Replacements in an antibody Fv against a HicB-like antitoxin

The target was the HicB-like antitoxin of toxin-antitoxin system domain-containing protein from Desulfovibrionaceae.

Target sequence, possibly a single domain: MKRPYPAILHTDDGTSYGVTIPDLPGCFTSGDTLDQALAAVQEAVEACLFDAGEAPQASPATDVLGMAEAEGGLLAFVEVDLSFLDQNLG

Starting Fv, numbered sequentially along each chain: VH: QVQLQESGPGLVKPSETLSLTCTVSGYSISSNYAWGWIRQPPGKGLEWIGSIFHKSFKSYNPSLKTRVTISVDTSKNQFSLKLSSVTAADTAVYYCARSEFGTDVAEKKYRFVIDIWGQGTMVTVSS VL: QSALTQPPSASGSPGQSVTISCTGTSSDVRLGDNVSWYQQHPGKAPKLMIYEVSKRPSGVPDRFSGSKSGNTASLTVSGLQAEDEADYYCSSPKNIFRPVFGGGTKLTVL

Predicted structure:
Amino acid sequence: MKRPYPAILHTDDGTSYGVTIPDLPGCFTSGDTLDQALAAVQEAVEACLFDAGEAPQASPATDVLGMAEAEGGLLAFVEVDLSFLDQNLG
Amino acid sequence: QVQLQESGPGLVKPSETLSLTCTVSGYSISSNYAWGWIRQPPGKGLEWIGSIFHKSFKSYNPSLKTRVTISVDTSKNQFSLKLSSVTAADTAVYYCARSEFGTDVAEKKYRFVIDIWGQGTMVTVSS
Amino acid sequence: QSALTQPPSASGSPGQSVTISCTGTSSDVRLGDNVSWYQQHPGKAPKLMIYEVSKRPSGVPDRFSGSKSGNTASLTVSGLQAEDEADYYCSSPKNIFRPVFGGGTKLTVL
């Protein structure tokens, strides 16, 4: 099952990029390019939720937009495949 | 036990580059933490220099940003600091550190918490 | 010019309680929901004592407590002991990538 989450894109000076997902505390990816940071999202989510029985629901984008503006970041959406959580139900 | 240990020259000449390495043991540097440097001039307070978040995202203290490079060597489980064009004002104890960081929309919180500090290494800038 | 203001010193006698304040002072004044406190003995590295305003890491005695009201966080040391004599720093992130430290408070046990 796939779920879109609002995310925040970060860069200090365009030489490195980060992605936070505020509904998934502690979840973070990075890369030297935005594409690299985004490509790492699924792995980061699986690491962040490895002990979880379920994932949080996605918050409204307007709740995350205020956080993005405060951080000087950009709002985006990332699609997360949550099927790995079915394997943790053992 | 997670441990952080600073290493590098204790004496650096003015205008040269200060170079320090932090060796992380008991934990992978590839984990989802921030790895950073804080300094403390003799008799003064703590000043955050910069951190690398996870593997590649970097944030630096704006007052030092043009002179600072932080890098990671995952094969040695180390991260490093280079501070260029040093002066006597850069004389300090330098600490490496691990930090938790993140956001939580449900609790409306941002966090950055330094949970592990190295022992610190004194670096003197002198002719 | 720290965005977090601490008194430069505090003191108390053994067995008393002492409170150290940390106040946001500028346009970055949202004293965060994630205030941490660090203890530093002379010649030693800082040690995390309180995180997330009021939580203690494992191994920190419960006589150390933290609180926040409005734009001011407080560290309270109750049952003051000689070994509590140290410098204490508050920290709160301006954002998740930029921690800010207070100027520090020297706690003297009389």

All structures and binding effects here were model predictions, and experiments might show otherwise.

1. With heavy-chain K55S, predicted binding deteriorated versus the starting design, the first incumbent. Lys55 in CDR-H2 had only grazed target Ser30, and serine made no lasting contact. Neighbouring heavy-chain Ser56 also lost a hydrogen bond to Ser30, so the cost may have been indirect.

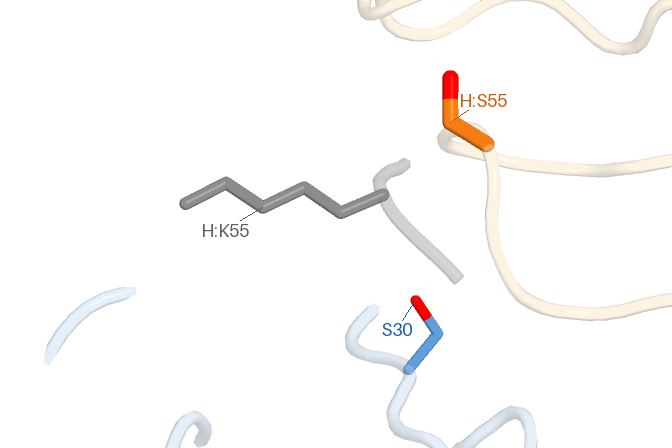
Heavy-chain K55S near target Ser30, with the old side chain gray, the new one orange and target residues blue. In every panel, a dashed line is a polar contact in that particular model; the discussion ignores those that don't recur across predictions.

2. The mutant containing heavy-chain S56G was predicted to bind far more loosely than the incumbent. Ser56 had hydrogen-bonded through both backbone and side chain to Ser30 on a target strand, and rested against Gly31. The mutant could not be placed reliably, but losing the hydroxyl and loosening the backbone were plausible causes.

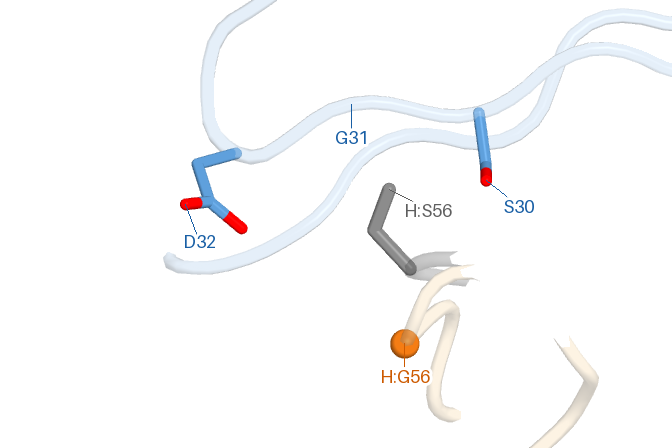
Heavy-chain S56G with target Ser30, Gly31 and Asp32.

3. For predicted binding, light-chain F97T was roughly neutral, and the incumbent stayed. Phe97 in CDR-L3 had lain against target His10 and Phe28, whereas the smaller threonine only brushed Asp12. Heavy-chain Val105 lost touch with target Asp63, but a new hydrogen bond from the heavy-chain Tyr60 backbone to Asp12 may have offset the losses.

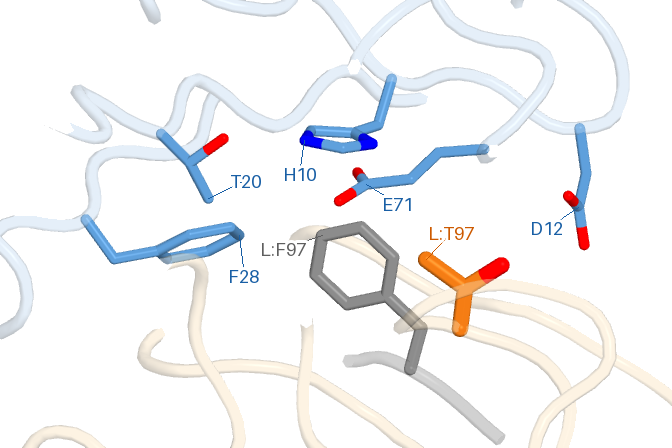
Light-chain F97T with target His10, Asp12 and Phe28.

4. Carrying light-chain F97N, the Fv was probably a weaker binder than the incumbent. Its modelled position was too uncertain to show what replaced the ring's contacts with target His10 and Phe28. Since threonine had been tolerated, loss of the ring alone seemed an insufficient explanation.

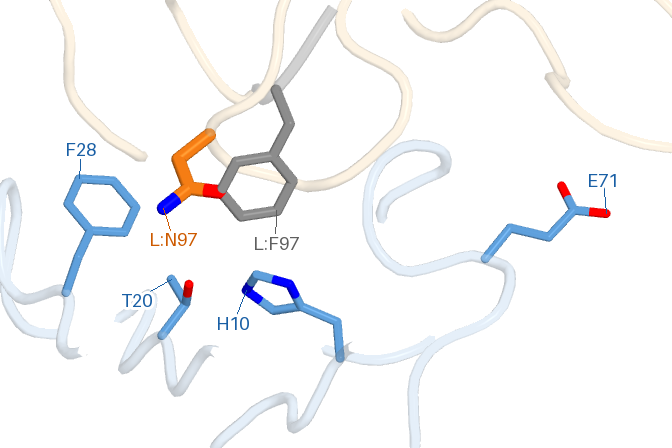
Light-chain F97N with target His10, Thr20 and Phe28.

5. When heavy-chain R111W was tried, modelled binding rose, and this mutant became the incumbent. Arg111 in CDR-H3 had made no persistent target contact. Tryptophan lightly touched target Pro25, and heavy-chain Thr103 gained contact with target Thr20. With so little direct contact, the large ring may have helped by supporting the loop.

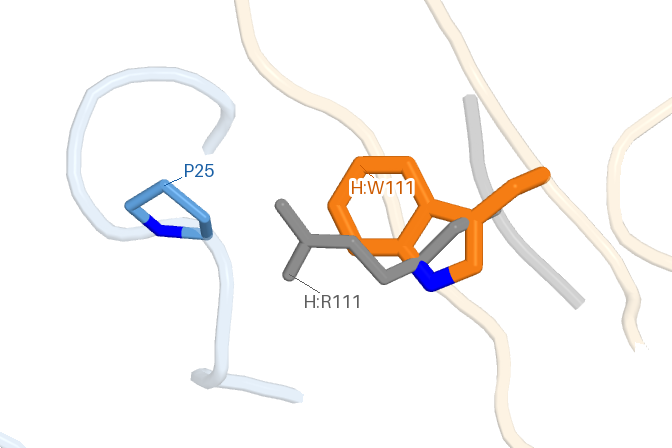
Heavy-chain R111W beside target Pro25.

6. Introduced into the incumbent, heavy-chain H54I produced a large loss in predicted binding. His54 in CDR-H2 had leaned on target Phe28, and the mutant yielded no trustworthy arrangement of the complex. A flat, polar ring perhaps fitted there in a way that a branched aliphatic side chain could not.

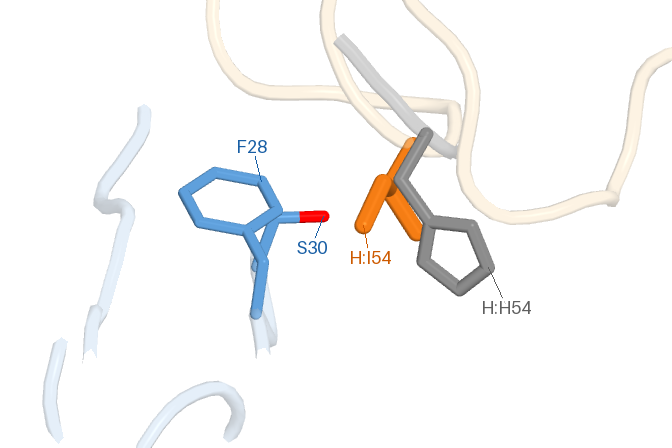
Heavy-chain H54I with target Phe28 and Ser30.

7. With heavy-chain K109I, computed binding deteriorated sharply versus the incumbent. At this CDR-H3 position, lysine and isoleucine alike only skimmed target Met67. Heavy-chain Tyr110 gained contact with Met67, while heavy-chain Phe57 lost target Ser16 and heavy-chain Thr103 lost target Thr20. These scattered shifts did not readily explain so large a drop.

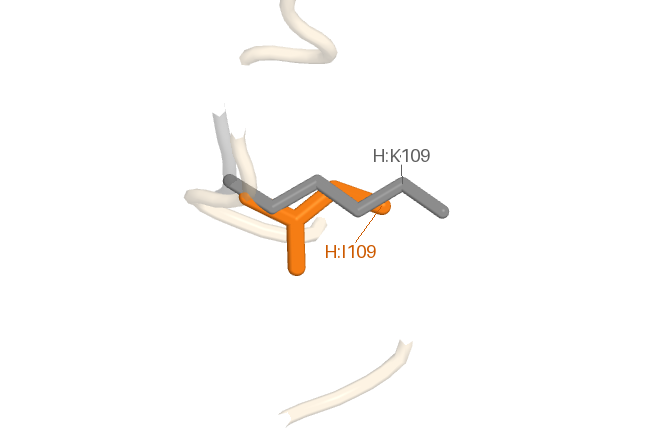
Heavy-chain K109I, with no target residue close enough to be drawn.

8. The mutant containing heavy-chain W111D was predicted to bind more loosely than the incumbent. Aspartate gave up the light contact with target Pro25, and heavy-chain Thr103 shifted from target Thr20 to Met67. Both charged residues tried at position 111 thus lacked the Thr20 contact, consistent with tryptophan helping to position CDR-H3.

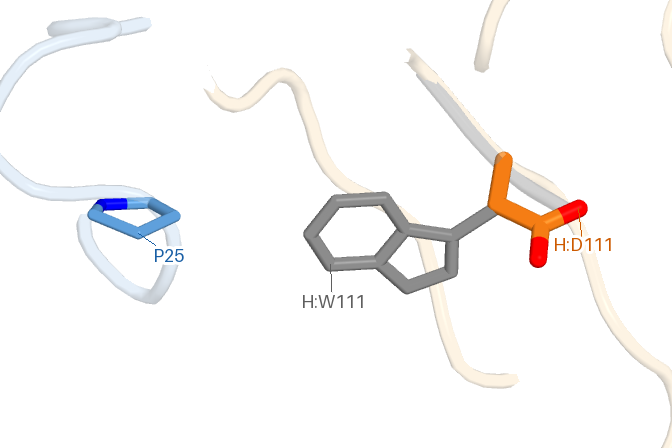
Heavy-chain W111D beside target Pro25.

9. For modelled binding, heavy-chain V105H was about neutral and was not kept. Like valine, histidine at this CDR-H3 position formed a backbone-to-backbone hydrogen bond with target Pro22 and touched Pro22, Asp63 and Met67, but it lost Asp23 and Ser59. Heavy-chain Ser56 gained contact with target Gly31, while heavy-chain Thr103 lost Pro22. The preserved backbone bond may have contributed to the tolerance.

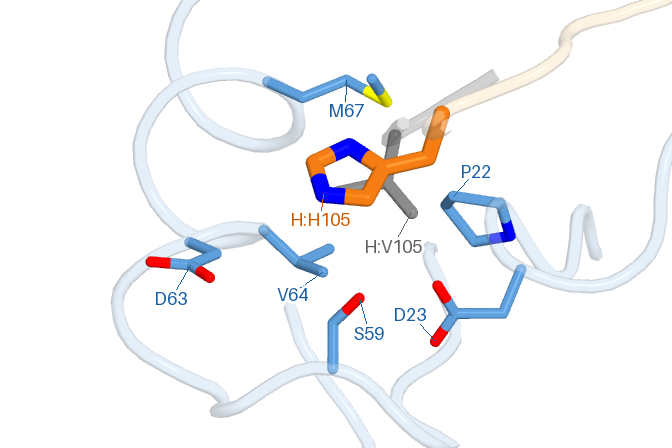
Heavy-chain V105H with target Pro22, Asp23, Ser59, Asp63 and Met67.

10. Carrying heavy-chain F57Y, the Fv was predicted to be a stronger binder, and it became the incumbent. Either ring at this CDR-H2 position covered target His10, Thr11, Ser16, Tyr17, Gly18 and Phe28. The unchanged contacts did not explain the gain, although tyrosine's hydroxyl might have suited the polar edge of this patch.

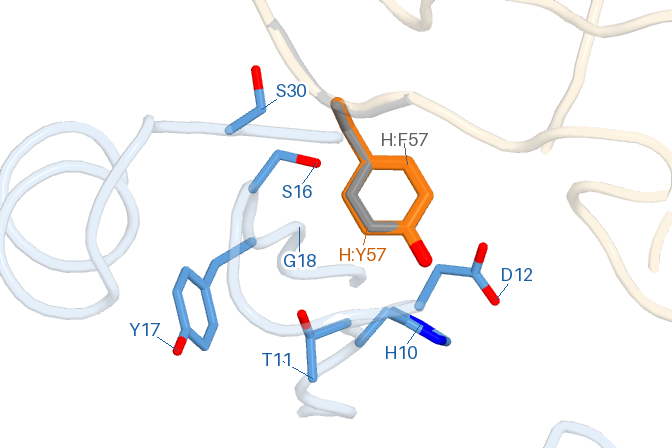
Heavy-chain F57Y with target His10, Thr11, Asp12, Ser16, Tyr17 and Gly18.

11. When heavy-chain F53P was tried, modelled binding dropped far below the incumbent's. Phe53 had sat against target Phe28, which proline did not steadily reach. Hydrogen bonds also vanished from heavy-chain Asn32 to the target Gly26 backbone, and from heavy-chain Ser56 to target Ser30 and the Gly31 backbone. Proline probably distorted CDR-H2 as well as removing an aromatic contact.

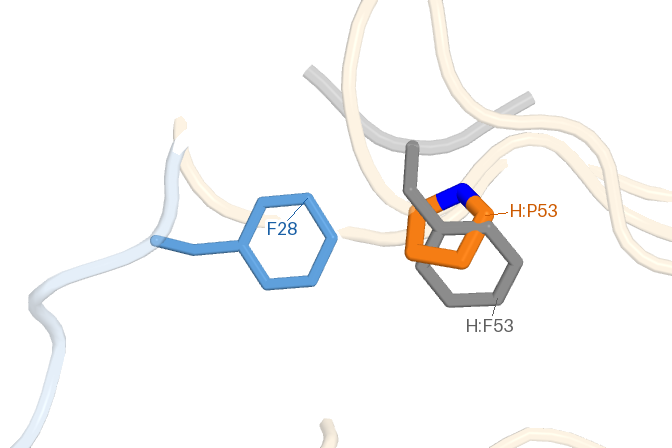
Heavy-chain F53P beside target Phe28.

12. Introduced into the incumbent, heavy-chain F101P produced a large loss in computed binding. Proline at this CDR-H3 position still touched target Phe28, as phenylalanine had. Heavy-chain Thr103 gained target Met67, and light-chain Ile96 and Phe97 gained target Thr20. However, heavy-chain Tyr57 lost target His10 and Thr11, and heavy-chain Ser56 lost its bond to the Gly31 backbone. The aromatic ring may have been needed to seat the whole Fv.

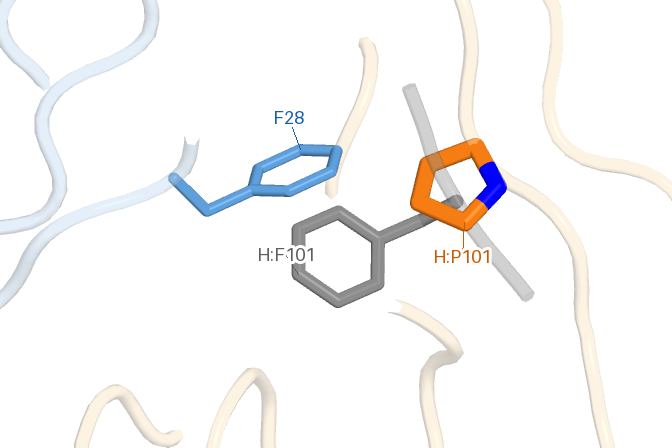
Heavy-chain F101P beside target Phe28.

13. With heavy-chain F101K, predicted binding deteriorated steeply versus the incumbent. A flexible, charged side chain replaced the ring that had met target Phe28, and no dependable binding geometry emerged. Taken with the proline mutant, this suggested a preference for a large, nonpolar ring at position 101.

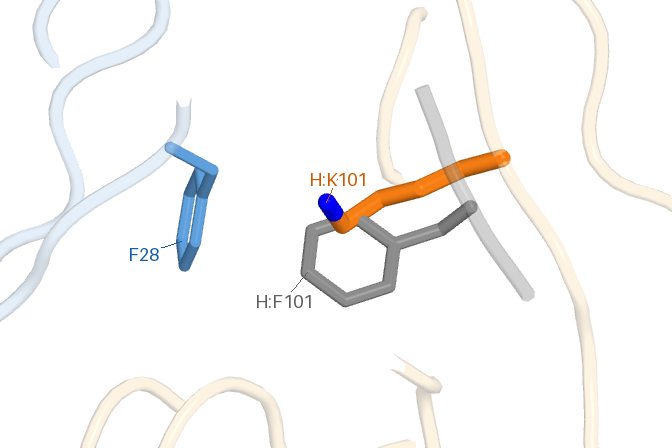
Heavy-chain F101K beside target Phe28.

14. The mutant containing light-chain F97W was predicted to bind much more loosely than the incumbent. Tryptophan kept contact with target His10, added a hydrogen bond to it and reached Thr20, but lost Phe28. Threonine had lost Phe28 at no clear cost, so the bulk of tryptophan was a likelier cause. An added hydrogen bond did not guarantee a gain.

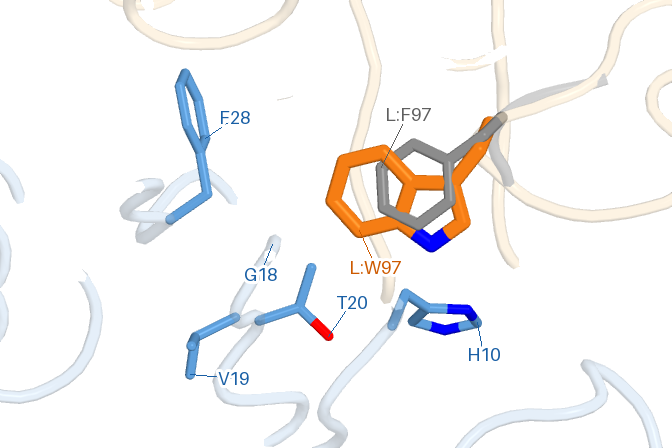
Light-chain F97W with target His10, Thr20 and Phe28.

15. For predicted binding, heavy-chain T103N was beneficial, and this mutant became the incumbent. Thr103 in CDR-H3 had rested on target Thr20 and Pro22. Asparagine kept both, reached Met67 and Glu71 on the target helix, and hydrogen-bonded to Thr20 and Glu71. Heavy-chain Lys65 also gained a salt bridge with target Asp13. The amide, able to donate and accept hydrogen bonds, probably helped by bridging strand and helix.

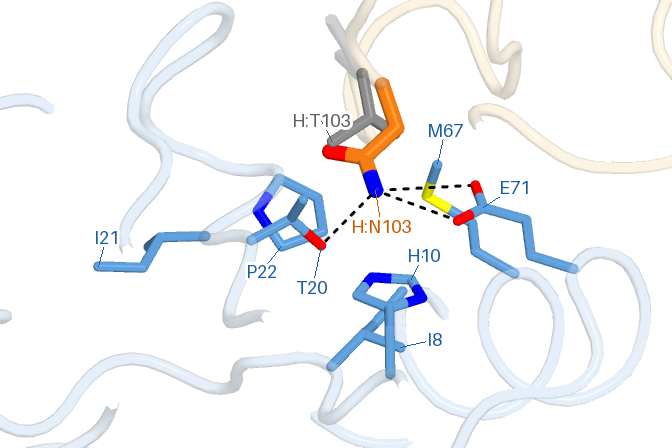
Heavy-chain T103N with target Thr20, Pro22, Met67 and Glu71.

16. Carrying heavy-chain V105I, the Fv was probably a weaker binder than the incumbent. Isoleucine retained valine's backbone bond to target Pro22 and its contacts with Pro22, Asp23, Ser59, Asp63, Val64 and Met67. However, heavy-chain Asn103 no longer nestled against target Glu71. The larger histidine had been tolerated earlier, so shape rather than size alone may have nudged the loop.

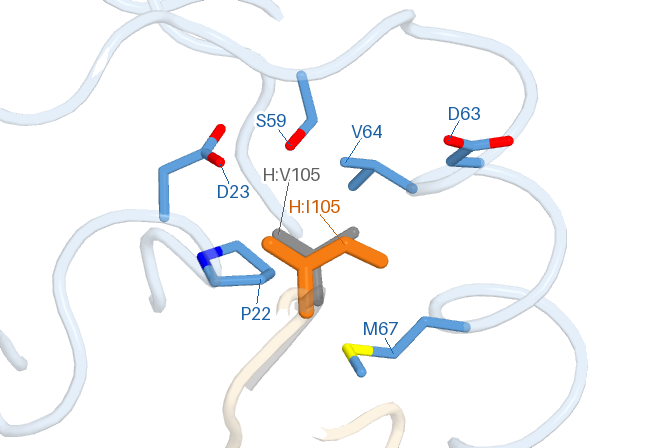
Heavy-chain V105I with target Pro22, Asp23, Ser59, Asp63, Val64 and Met67.

17. When heavy-chain S99A was tried, modelled binding held about steady, and the incumbent stayed. Neither residue at this CDR-H3 position made lasting contact with the target. Heavy-chain His54 gained a hydrogen bond to target Ser30 while heavy-chain Asn103 lost its close fit against target Glu71, changes that may have cancelled.

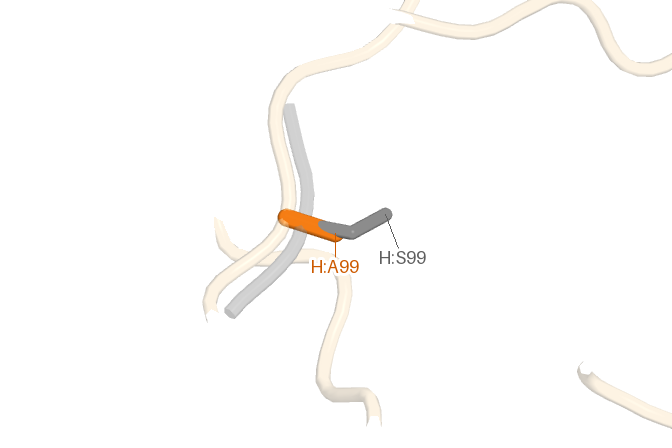
Heavy-chain S99A, with no target residue close enough to be drawn.

The best design overall was mutant 15, carrying heavy-chain R111W, F57Y and T103N. It was predicted to bind far better than the starting Fv, and its interface was modelled with confidence.

Final sequence: VH: QVQLQESGPGLVKPSETLSLTCTVSGYSISSNYAWGWIRQPPGKGLEWIGSIFHKSYKSYNPSLKTRVTISVDTSKNQFSLKLSSVTAADTAVYYCARSEFGNDVAEKKYWFVIDIWGQGTMVTVSS VL: QSALTQPPSASGSPGQSVTISCTGTSSDVRLGDNVSWYQQHPGKAPKLMIYEVSKRPSGVPDRFSGSKSGNTASLTVSGLQAEDEADYYCSSPKNIFRPVFGGGTKLTVL

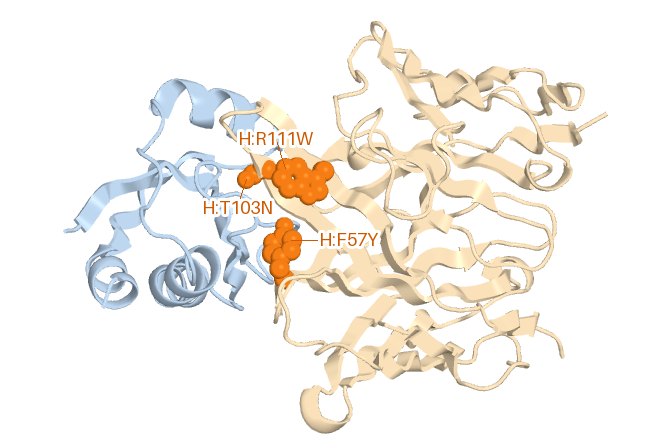
The final complex, with the target pale blue, the binder pale orange and side chains that differ from the start as orange spheres.

The predictions favored rings around target Phe28, supplied by heavy-chain Phe53, His54, Tyr57 and Phe101 and light-chain Phe97, of which the last could give way to threonine. At heavy-chain position 57 they preferred tyrosine, which in the final model also hydrogen-bonded to the target Asp12 backbone. Polar anchors flanked this cluster: heavy-chain Ser56 bonded to target Ser30 and Gly31, Asn32 to Gly26, and the Lys58 backbone to Ser16, while framework Lys65 formed salt bridges with target Asp12 and Asp13.

In heavy-chain CDR-H3, the predictions favored an amide at 103 to link target Thr20 and Glu71, valine or histidine at 105 with its backbone bonded to target Pro22, and tryptophan over a charged residue at 111. They argued against proline at heavy-chain 53 or 101, lysine at 101, glycine at 56, isoleucine at 54 or 105, and asparagine or tryptophan at light-chain 97. They also favored keeping heavy-chain Lys55 and Lys109, whose replacement was costly despite their slight contact with the target.